User: How does a binder grip a surface where a few greasy side chains lie among acidic ones, which are costly to bury without polar partners? That is the problem at this site on a Roadblock/LAMTOR2 domain-containing protein from Candidatus Manganitrophaceae bacterium.

Target: MTFQEHMDDVVKRVDGLAGAAIADSDGIIVEEYTNDTAVDLSMLVAEYGTLWSVAKQAGLACELGTASEFTIFTDKSILVLRMIKTGYFIVFVIHSEKSFGKARFYARIVAEDLVESLGL

Starting minibinder, 84 residues: NNPTFDEMRDILAKNPDAIAELKKELKGYQAELRGLRKRLAAAKDAGDESEVTAASKELPEVHLKAIRAQRVYWHASRVALALQ

Predicted starting complex, target first:
């Protein structure tokens, strides 16, 4: 199942989904899905993708292991970032707090399925 | 080396479509990478080692172009935001 096929289903189930992307550690989009054109996924993955290295260093220093997920609540949106494998991550952007649980669940499901199908 | 803030400001002032053009270039490289990843996957499934080698050599070259395009797009976008 492709990223687009996953997202066609997810957008029906997650109210307020504005966009989603898969990117590498250099902030380059591999796959993207845009529902709200005001969301600039290219800028988003470049900016928020930098969090992985910071969290990795903090986890090493605190002996808490490797970060696998971020949830970021802003005054406009909720971001769910999830590691697919070393060097790749998925992000969901949602505008509704009520959808956070579903967004987090589907981000995990899509990420786990795509490890095999992307040949990553 | 990347343009300074002042250099980028001057570029944006002279070229009102510059950010849109930079995004289009970035999207072009992203599409090229998607195609290369599909080629590599298909070649691996077919056992075509010659094509695996060819696609594997092209990937880093196009990836570097995408990184450079992303950095310029990011920089231009941040300069434009700062000028609002």
């Amino acid at each position: 199942m492709t990223f687009q096929e996953h997202m066609d289903d997810v957008v029906k189930r997650v109210d307020g989904l504005a966009g989603a992307a898969i990117a590498d550690s250099d902030g380059i989009i591999v796959e993207e899905y845009t529902n709200d054109t005001a969301v600039d996924l290219s800028m988003l993955v470049a900016e928020y993708g930098t969090l992985w290295s910071v969290a990795k260093q903090a986890g090493l220093a605190c002996e808490l292991g490797t970060a696998s997920e971020f949830t970021i609540f802003t005054d406009k949106s909720i971001l769910v970032l999830r590691m697919i494998k070393t060097g790749y991550f998925i992000v969901f952007v949602i505008h509704s707090e009520k959808s956070f649980g579903k967004a987090r669940f589907y981000a995990r499901i899509v990420a786990e399925d795509l490890v095999e199908s992307l040949g990553l | 080396n990347n343009p300074t803030f002042d250099e980028m400001r001057d570029i944006l002032a002279k070229n009102p479509d510059a950010i849109a053009e930079l995004k289009k270039e970035l999207k072009g490289y992203q599409a090229e990478l998607r195609g290369l990843r599909k080629r590599l996957a298909a070649a691996k499934d077919a056992g075509d080692e010659s094509e695996v080698t060819a696609a594997s050599k092209e990937l880093p070259e196009v990836h570097l172009k995408a990184i450079r395009a992303q950095r310029v797009y990011w920089h231009a976008s941040r300069v434009a935001l700062a000028l609002q």

Advisor: The binder brings its second and third helices to the site. They cover the target's Ile28, Val30 and Met43, and offer polar partners to its Asp24, Glu32, Asp40 and Glu47. All structures and binding effects here come from computation, not measurement. Each mutant is made from and compared with the template, the best design so far.

User: What does His63Val do in the binder's third helix?

Advisor: His63 hydrogen-bonds to target Asp24 and rests against Asp26. Valine is expected to hurt badly. No reliable binding pose emerges, plausibly because a short hydrocarbon offers nothing to those carboxylates.

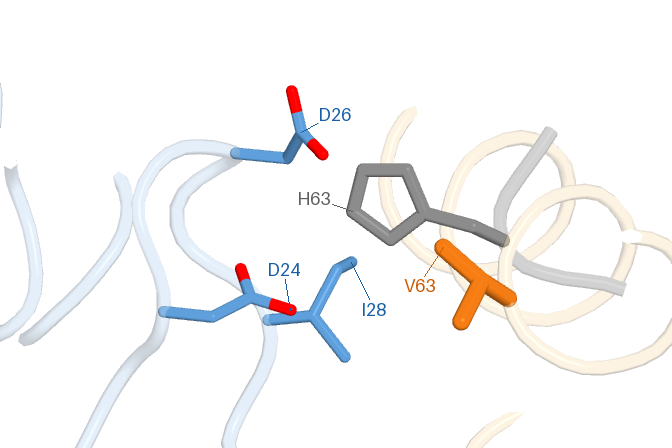
His63Val, with the old side chain gray, the new one orange, and target Asp24, Asp26 and Ile28 blue. These views use one predicted model apiece and draw its polar contacts as dashes; only those that persist from model to model count as bonds in the text.

User: And Arg34Leu, in the second helix?

Advisor: Arg34 donates a hydrogen bond to the backbone of target Val30. Predicted affinity is essentially unchanged, so the template stays. Leucine lies against target Glu31, and binder Arg37 gains a salt bridge to target Asp24, which may offset the lost bond.

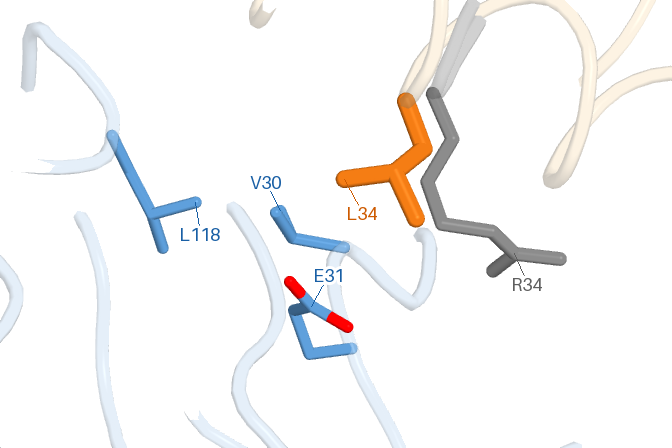
Arg34Leu beside target Val30, Glu31 and Leu118.

User: What about His63Asn together with Ile67Tyr?

Advisor: His63 engages target Asp24 and Asp26, while Ile67, a turn along, touches target Asp26 and Ile28. The pair has far lower predicted affinity, and its placement is uncertain. Asparagine may fall short of Asp24, or tyrosine may crowd the target loop, but their effects cannot be separated.

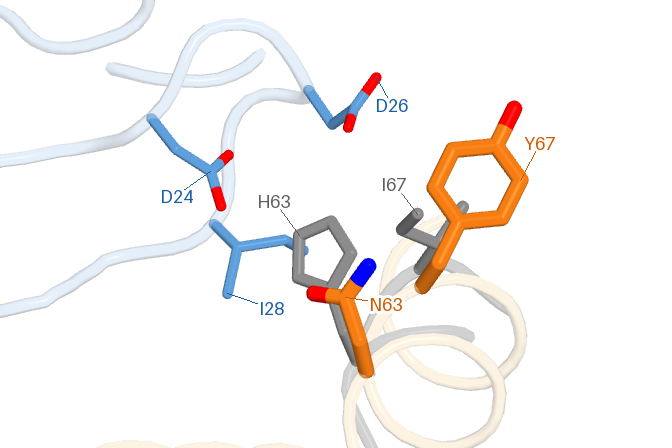
His63Asn and Ile67Tyr laid onto the template's pose, near target Asp24, Asp26 and Ile28.

User: How does Ala66Val fare?

Advisor: Ala66, in the third helix, sets its methyl group against target Ile28. Predicted affinity drops sharply, and the mutant has no convincing pose. Valine branches close to the backbone and may not fit there.

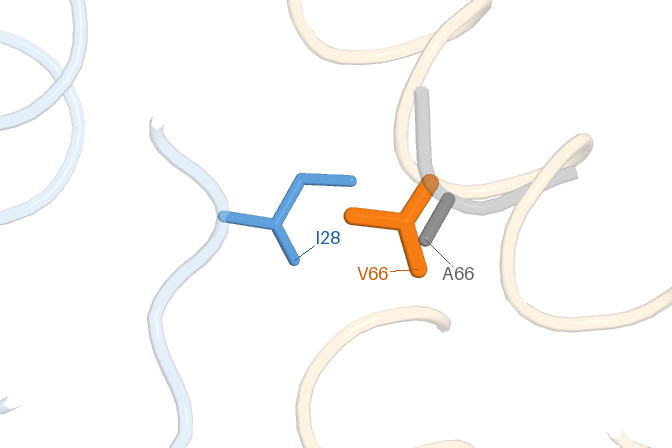
Ala66Val next to target Ile28.

User: And Ala66Tyr?

Advisor: This replaces the same small contact with target Ile28, and it too is expected to hurt greatly. There is no dependable complex to inspect, but an aromatic ring could hold the helix away from the target.

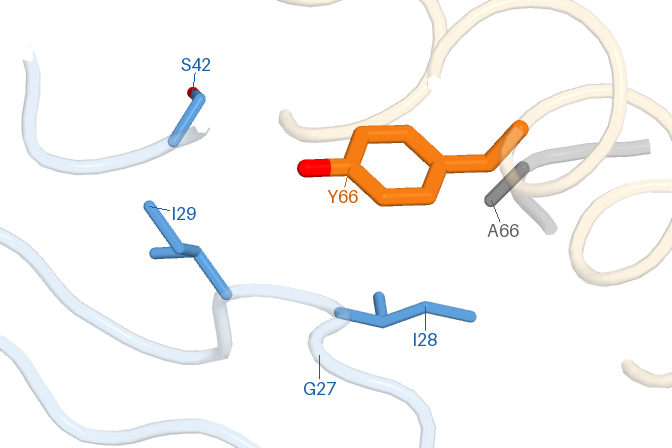
Ala66Tyr with target Gly27, Ile28, Ile29 and Ser42.

User: What happens with Ala66Met?

Advisor: Again the methyl on target Ile28 is replaced, and again predicted affinity is far lower, with no settled pose. Since branched, aromatic and flexible side chains all fare poorly, size is the likely problem.

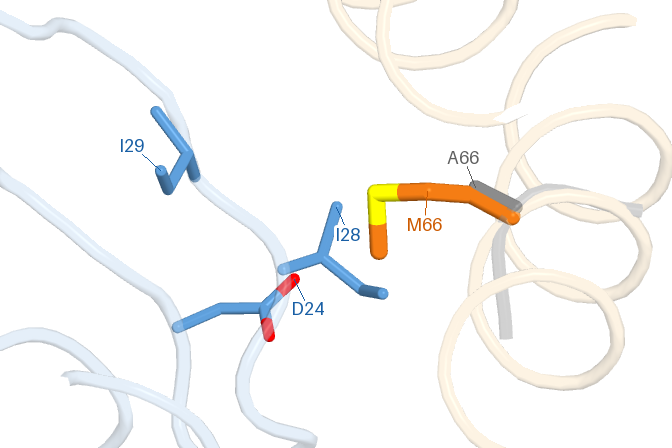
Ala66Met superimposed on the template's pose, with target Asp24, Ile28 and Ile29.

User: What does Gln30Asn change?

Advisor: Gln30, in the second helix, only grazes target Ile28, Ile29, Glu32 and Ser42. The mutation is expected to make little difference and is not kept. Asparagine still brushes the two isoleucines, while binder Lys27 loses its hydrogen bond to target Ser42. Neither amide seems to contribute much.

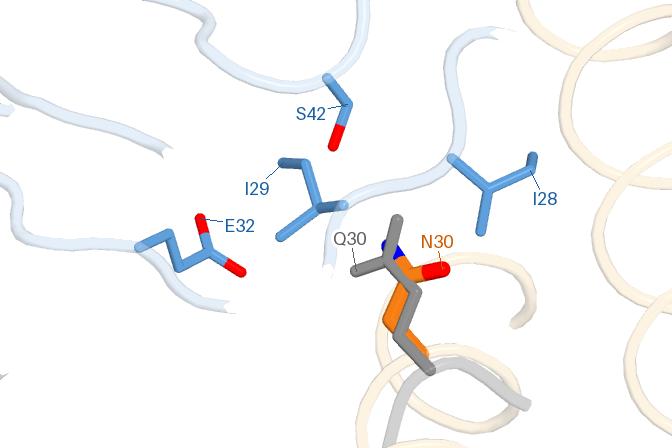
Gln30Asn among target Ile28, Ile29, Glu32 and Ser42.

User: And Arg78Ile?

Advisor: Arg78, toward the end of the third helix, forms a salt bridge with target Glu47. With isoleucine, predicted affinity is much lower, and the binder cannot be placed with confidence. That charge pair probably secures this end of the interface.

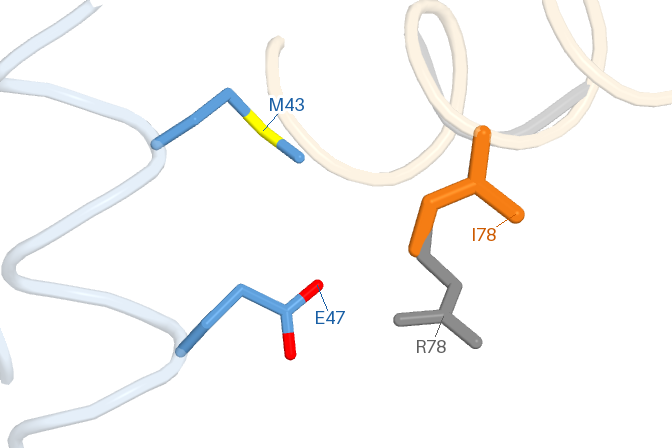
Arg78Ile laid onto the template's pose, beside target Met43 and Glu47.

User: What about Gln30Glu?

Advisor: Glutamine makes only those glancing contacts around target Ile29 and Ser42. Glutamate is expected to help, and this mutant becomes the template. Glu30 hydrogen-bonds to target Ser42, yet also sits near the like charge of target Glu32. The bond may contribute, but these opposing contacts do not fully explain the gain.

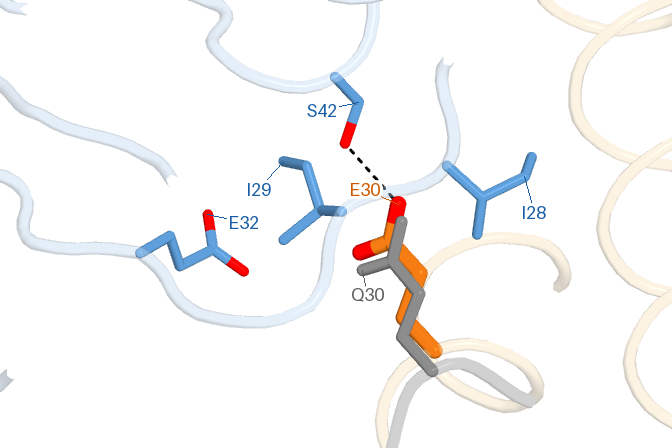
Gln30Glu with target Ile28, Ile29, Glu32 and Ser42.

User: From there, what does Glu30Val do?

Advisor: It removes the carboxylate that bonds to target Ser42 near Glu32. Predicted affinity is lower. Valine leans on target Ile29 and binder Tyr73 gains contact with target Met43, but binder Lys27 loses its bond to Ser42. Hydrophobic contact seems a poor substitute for glutamate here.

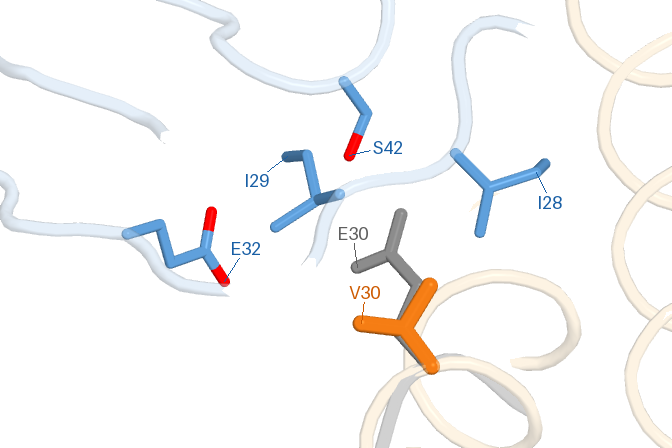
Glu30Val near target Ile28, Ile29, Glu32 and Ser42.

User: How about Lys27Tyr?

Advisor: Lys27, in the second helix, makes a salt bridge to target Glu32 and a hydrogen bond to Ser42. The mutation is expected to hurt severely. Tyrosine merely skims target Asp40 and Ser42, although binder Tyr73 picks up target Met43. Losing the positive charge probably leaves Glu32 poorly compensated, especially with binder Glu30 nearby.

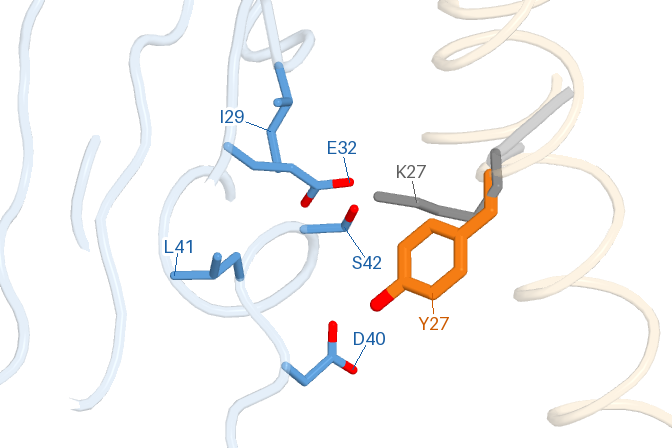
Lys27Tyr with target Ile29, Glu32, Asp40, Leu41 and Ser42.

User: And Glu30Ile combined with His63Phe?

Advisor: Glu30 bonds to target Ser42, while His63 bonds to target Asp24 and touches Asp26. Predicted affinity falls steeply, and no trustworthy pose remains. Neither new side chain can hydrogen-bond, which is a plausible cause, though the loss cannot be assigned to either alone.

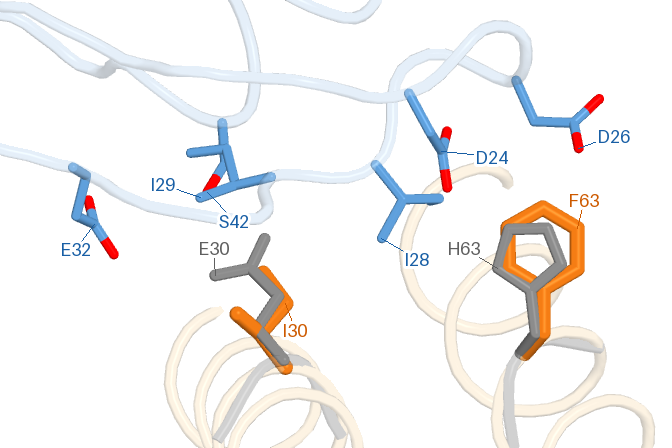
Glu30Ile and His63Phe overlaid on the template's pose, with target Asp24, Asp26, Glu32 and Ser42.

User: What does Ile67Val do?

Advisor: Ile67 sits against target Asp26 and Ile28. Predicted affinity is higher, so valine joins Glu30 in the template. It keeps both contacts, while binder Tyr73 gains contact with target Met43 and Glu30 loses its bond to target Ser42. A smaller side chain may seat the helix more comfortably. The Met43 contact alone is a weak explanation, since it also appears in mutants predicted to bind less well.

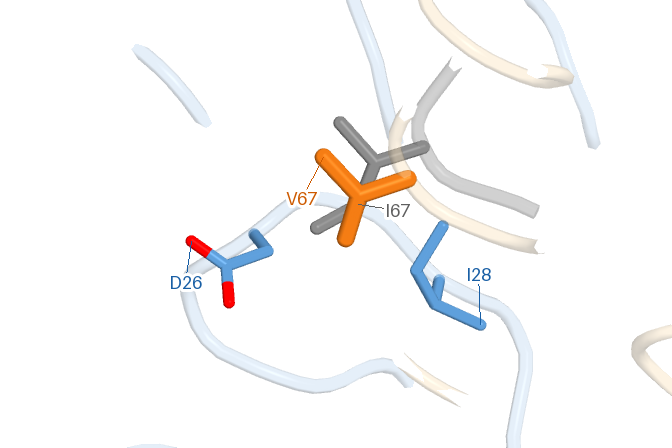
Ile67Val against target Asp26 and Ile28.

User: What does Lys27Tyr do on this template?

Advisor: Lys27 still pairs with target Glu32 and bonds to Ser42. Once more, predicted affinity is far lower. Tyrosine hardly reaches target Asp40 and Ser42, and although binder Glu30 regains its bond to Ser42, that apparently cannot replace the lysine's interactions.

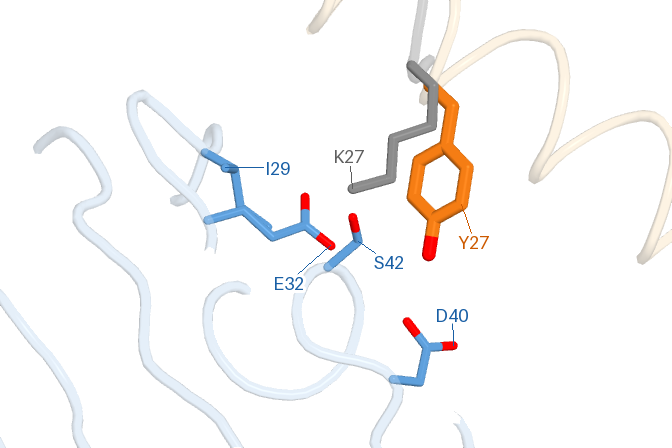
Lys27Tyr beside target Ile29, Glu32, Asp40 and Ser42.

User: And the reversion Glu30Gln?

Advisor: In this template Glu30 lies near target Glu32 without bonding to Ser42. Reverting is expected to hurt, so glutamate stays. Glutamine returns to faint contacts with target Ile28, Ile29, Glu32 and Ser42. Removing a like charge would ordinarily be favorable, so the contacts leave this preference unexplained.

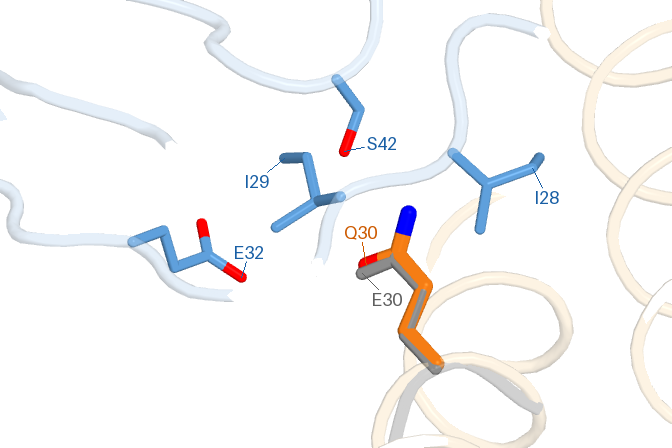
Glu30Gln among target Ile28, Ile29, Glu32 and Ser42.

User: What about Trp74Gln with His75Leu?

Advisor: In the third helix, Trp74 lies against target Met43 and Glu47 and hydrogen-bonds to the latter, while His75 has no consistent target contact. Together the mutations are expected to help, and both enter the template. Gln74 keeps the tryptophan's contacts, and Leu75 still has no steady partner. Binder Glu30 regains its bond to target Ser42, as does binder Gln70 to the backbone of target Gly27. Glutamine may do the same job with less bulk, and leucine may stabilize the helix, but neither can be credited separately.

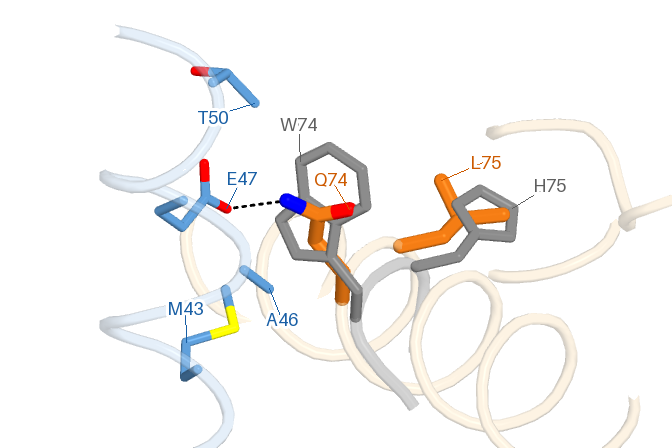
Trp74Gln and His75Leu with target Met43, Ala46, Glu47 and Thr50.

User: How do Arg34Lys and Arg37Tyr fare together?

Advisor: Here Arg34 lightly touches target Val30 and Glu32, and Arg37 rests on target Val30 and Leu120. This mutant has lower predicted affinity. Yet Lys34 forms a salt bridge with target Glu31, Tyr37 meets target Phe3 and Val30 and hydrogen-bonds to Tyr88, and binder Lys38 bonds to target Gln4. These contacts do not account for the loss, a reminder that a busier interface need not be a better one.

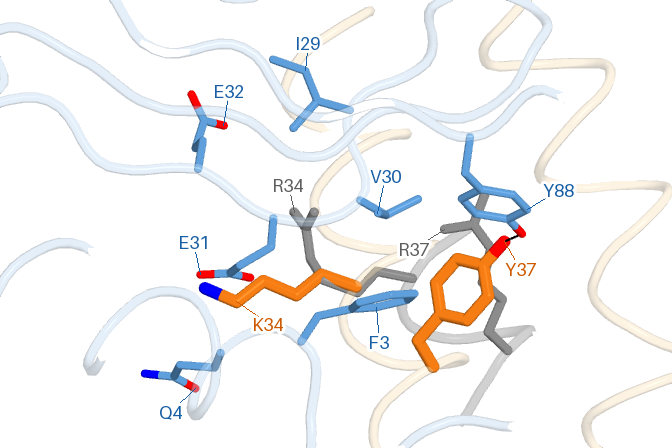
Arg34Lys and Arg37Tyr near target Phe3, Gln4, Val30, Glu31 and Tyr88.

User: And Leu26Asn?

Advisor: Leu26, in the second helix, makes only marginal contact with target Ser42. Asparagine is expected to hurt. It brushes Ser42 too, but other contacts vanish: binder Lys23 with target Asp40, binder Ala66 with target Ile28, and the bond from binder Gln70 to the backbone of target Gly27. Leucine may hold the binder's helices in register, a role that suits asparagine poorly, as it is polar and a weak helix former.

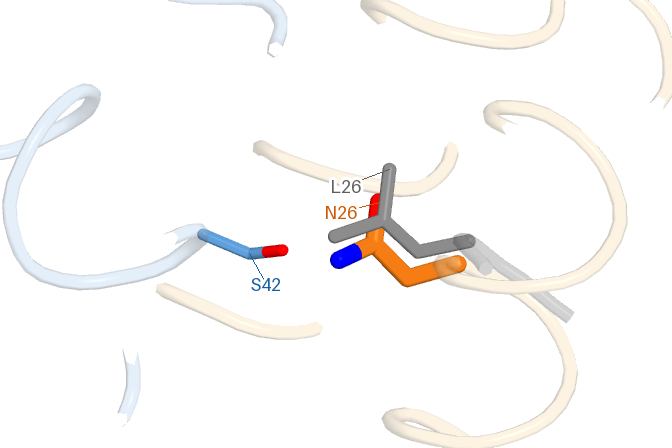
Leu26Asn beside target Ser42.

User: Which design is best overall?

Advisor: It is the template carrying Gln30Glu, Ile67Val, Trp74Gln and His75Leu. Its predicted affinity is far higher than the starting design's, and its interface is modelled with confidence.

Final sequence: NNPTFDEMRDILAKNPDAIAELKKELKGYEAELRGLRKRLAAAKDAGDESEVTAASKELPEVHLKAVRAQRVYQLASRVALALQ

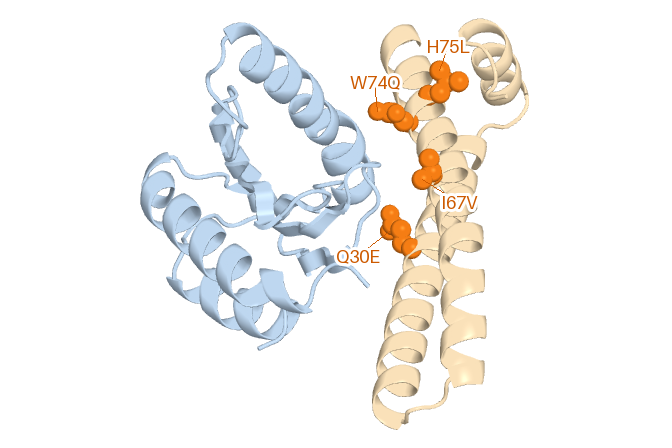
The whole final complex, with the target pale blue, the binder pale orange, and side chains that differ from the start as orange spheres.

User: So what does this target want from a binder?

Advisor: The predictions favor compact side chains over the target's Asp26 to Ile28 loop: alanine at binder position 66 and valine at 67, with Gln70 and Arg71 hydrogen-bonding to the loop's backbone. Nearby, binder Tyr73, Gln74 and Ser77 cover target Met43, and position 74 needs no aromatic ring, at least alongside Leu75.

They also favor polar partners for the surrounding acids, most clearly binder Lys27 for target Glu32, binder His63 for target Asp24, and binder Arg78 for target Glu47. Binder Lys23 pairs with target Asp40 as well, though no mutant tests it directly. In the second helix, glutamate is the best residue tried at 30, and leucine is preferred to asparagine at 26, probably for structural support. Position 34 tolerates leucine, while Arg37 and Leu40 rest against target Leu120.

The predictions argue against adding bulk at 66, trading the partners of the target's acids for hydrophobic or aromatic residues, and judging a mutation by its new contacts alone.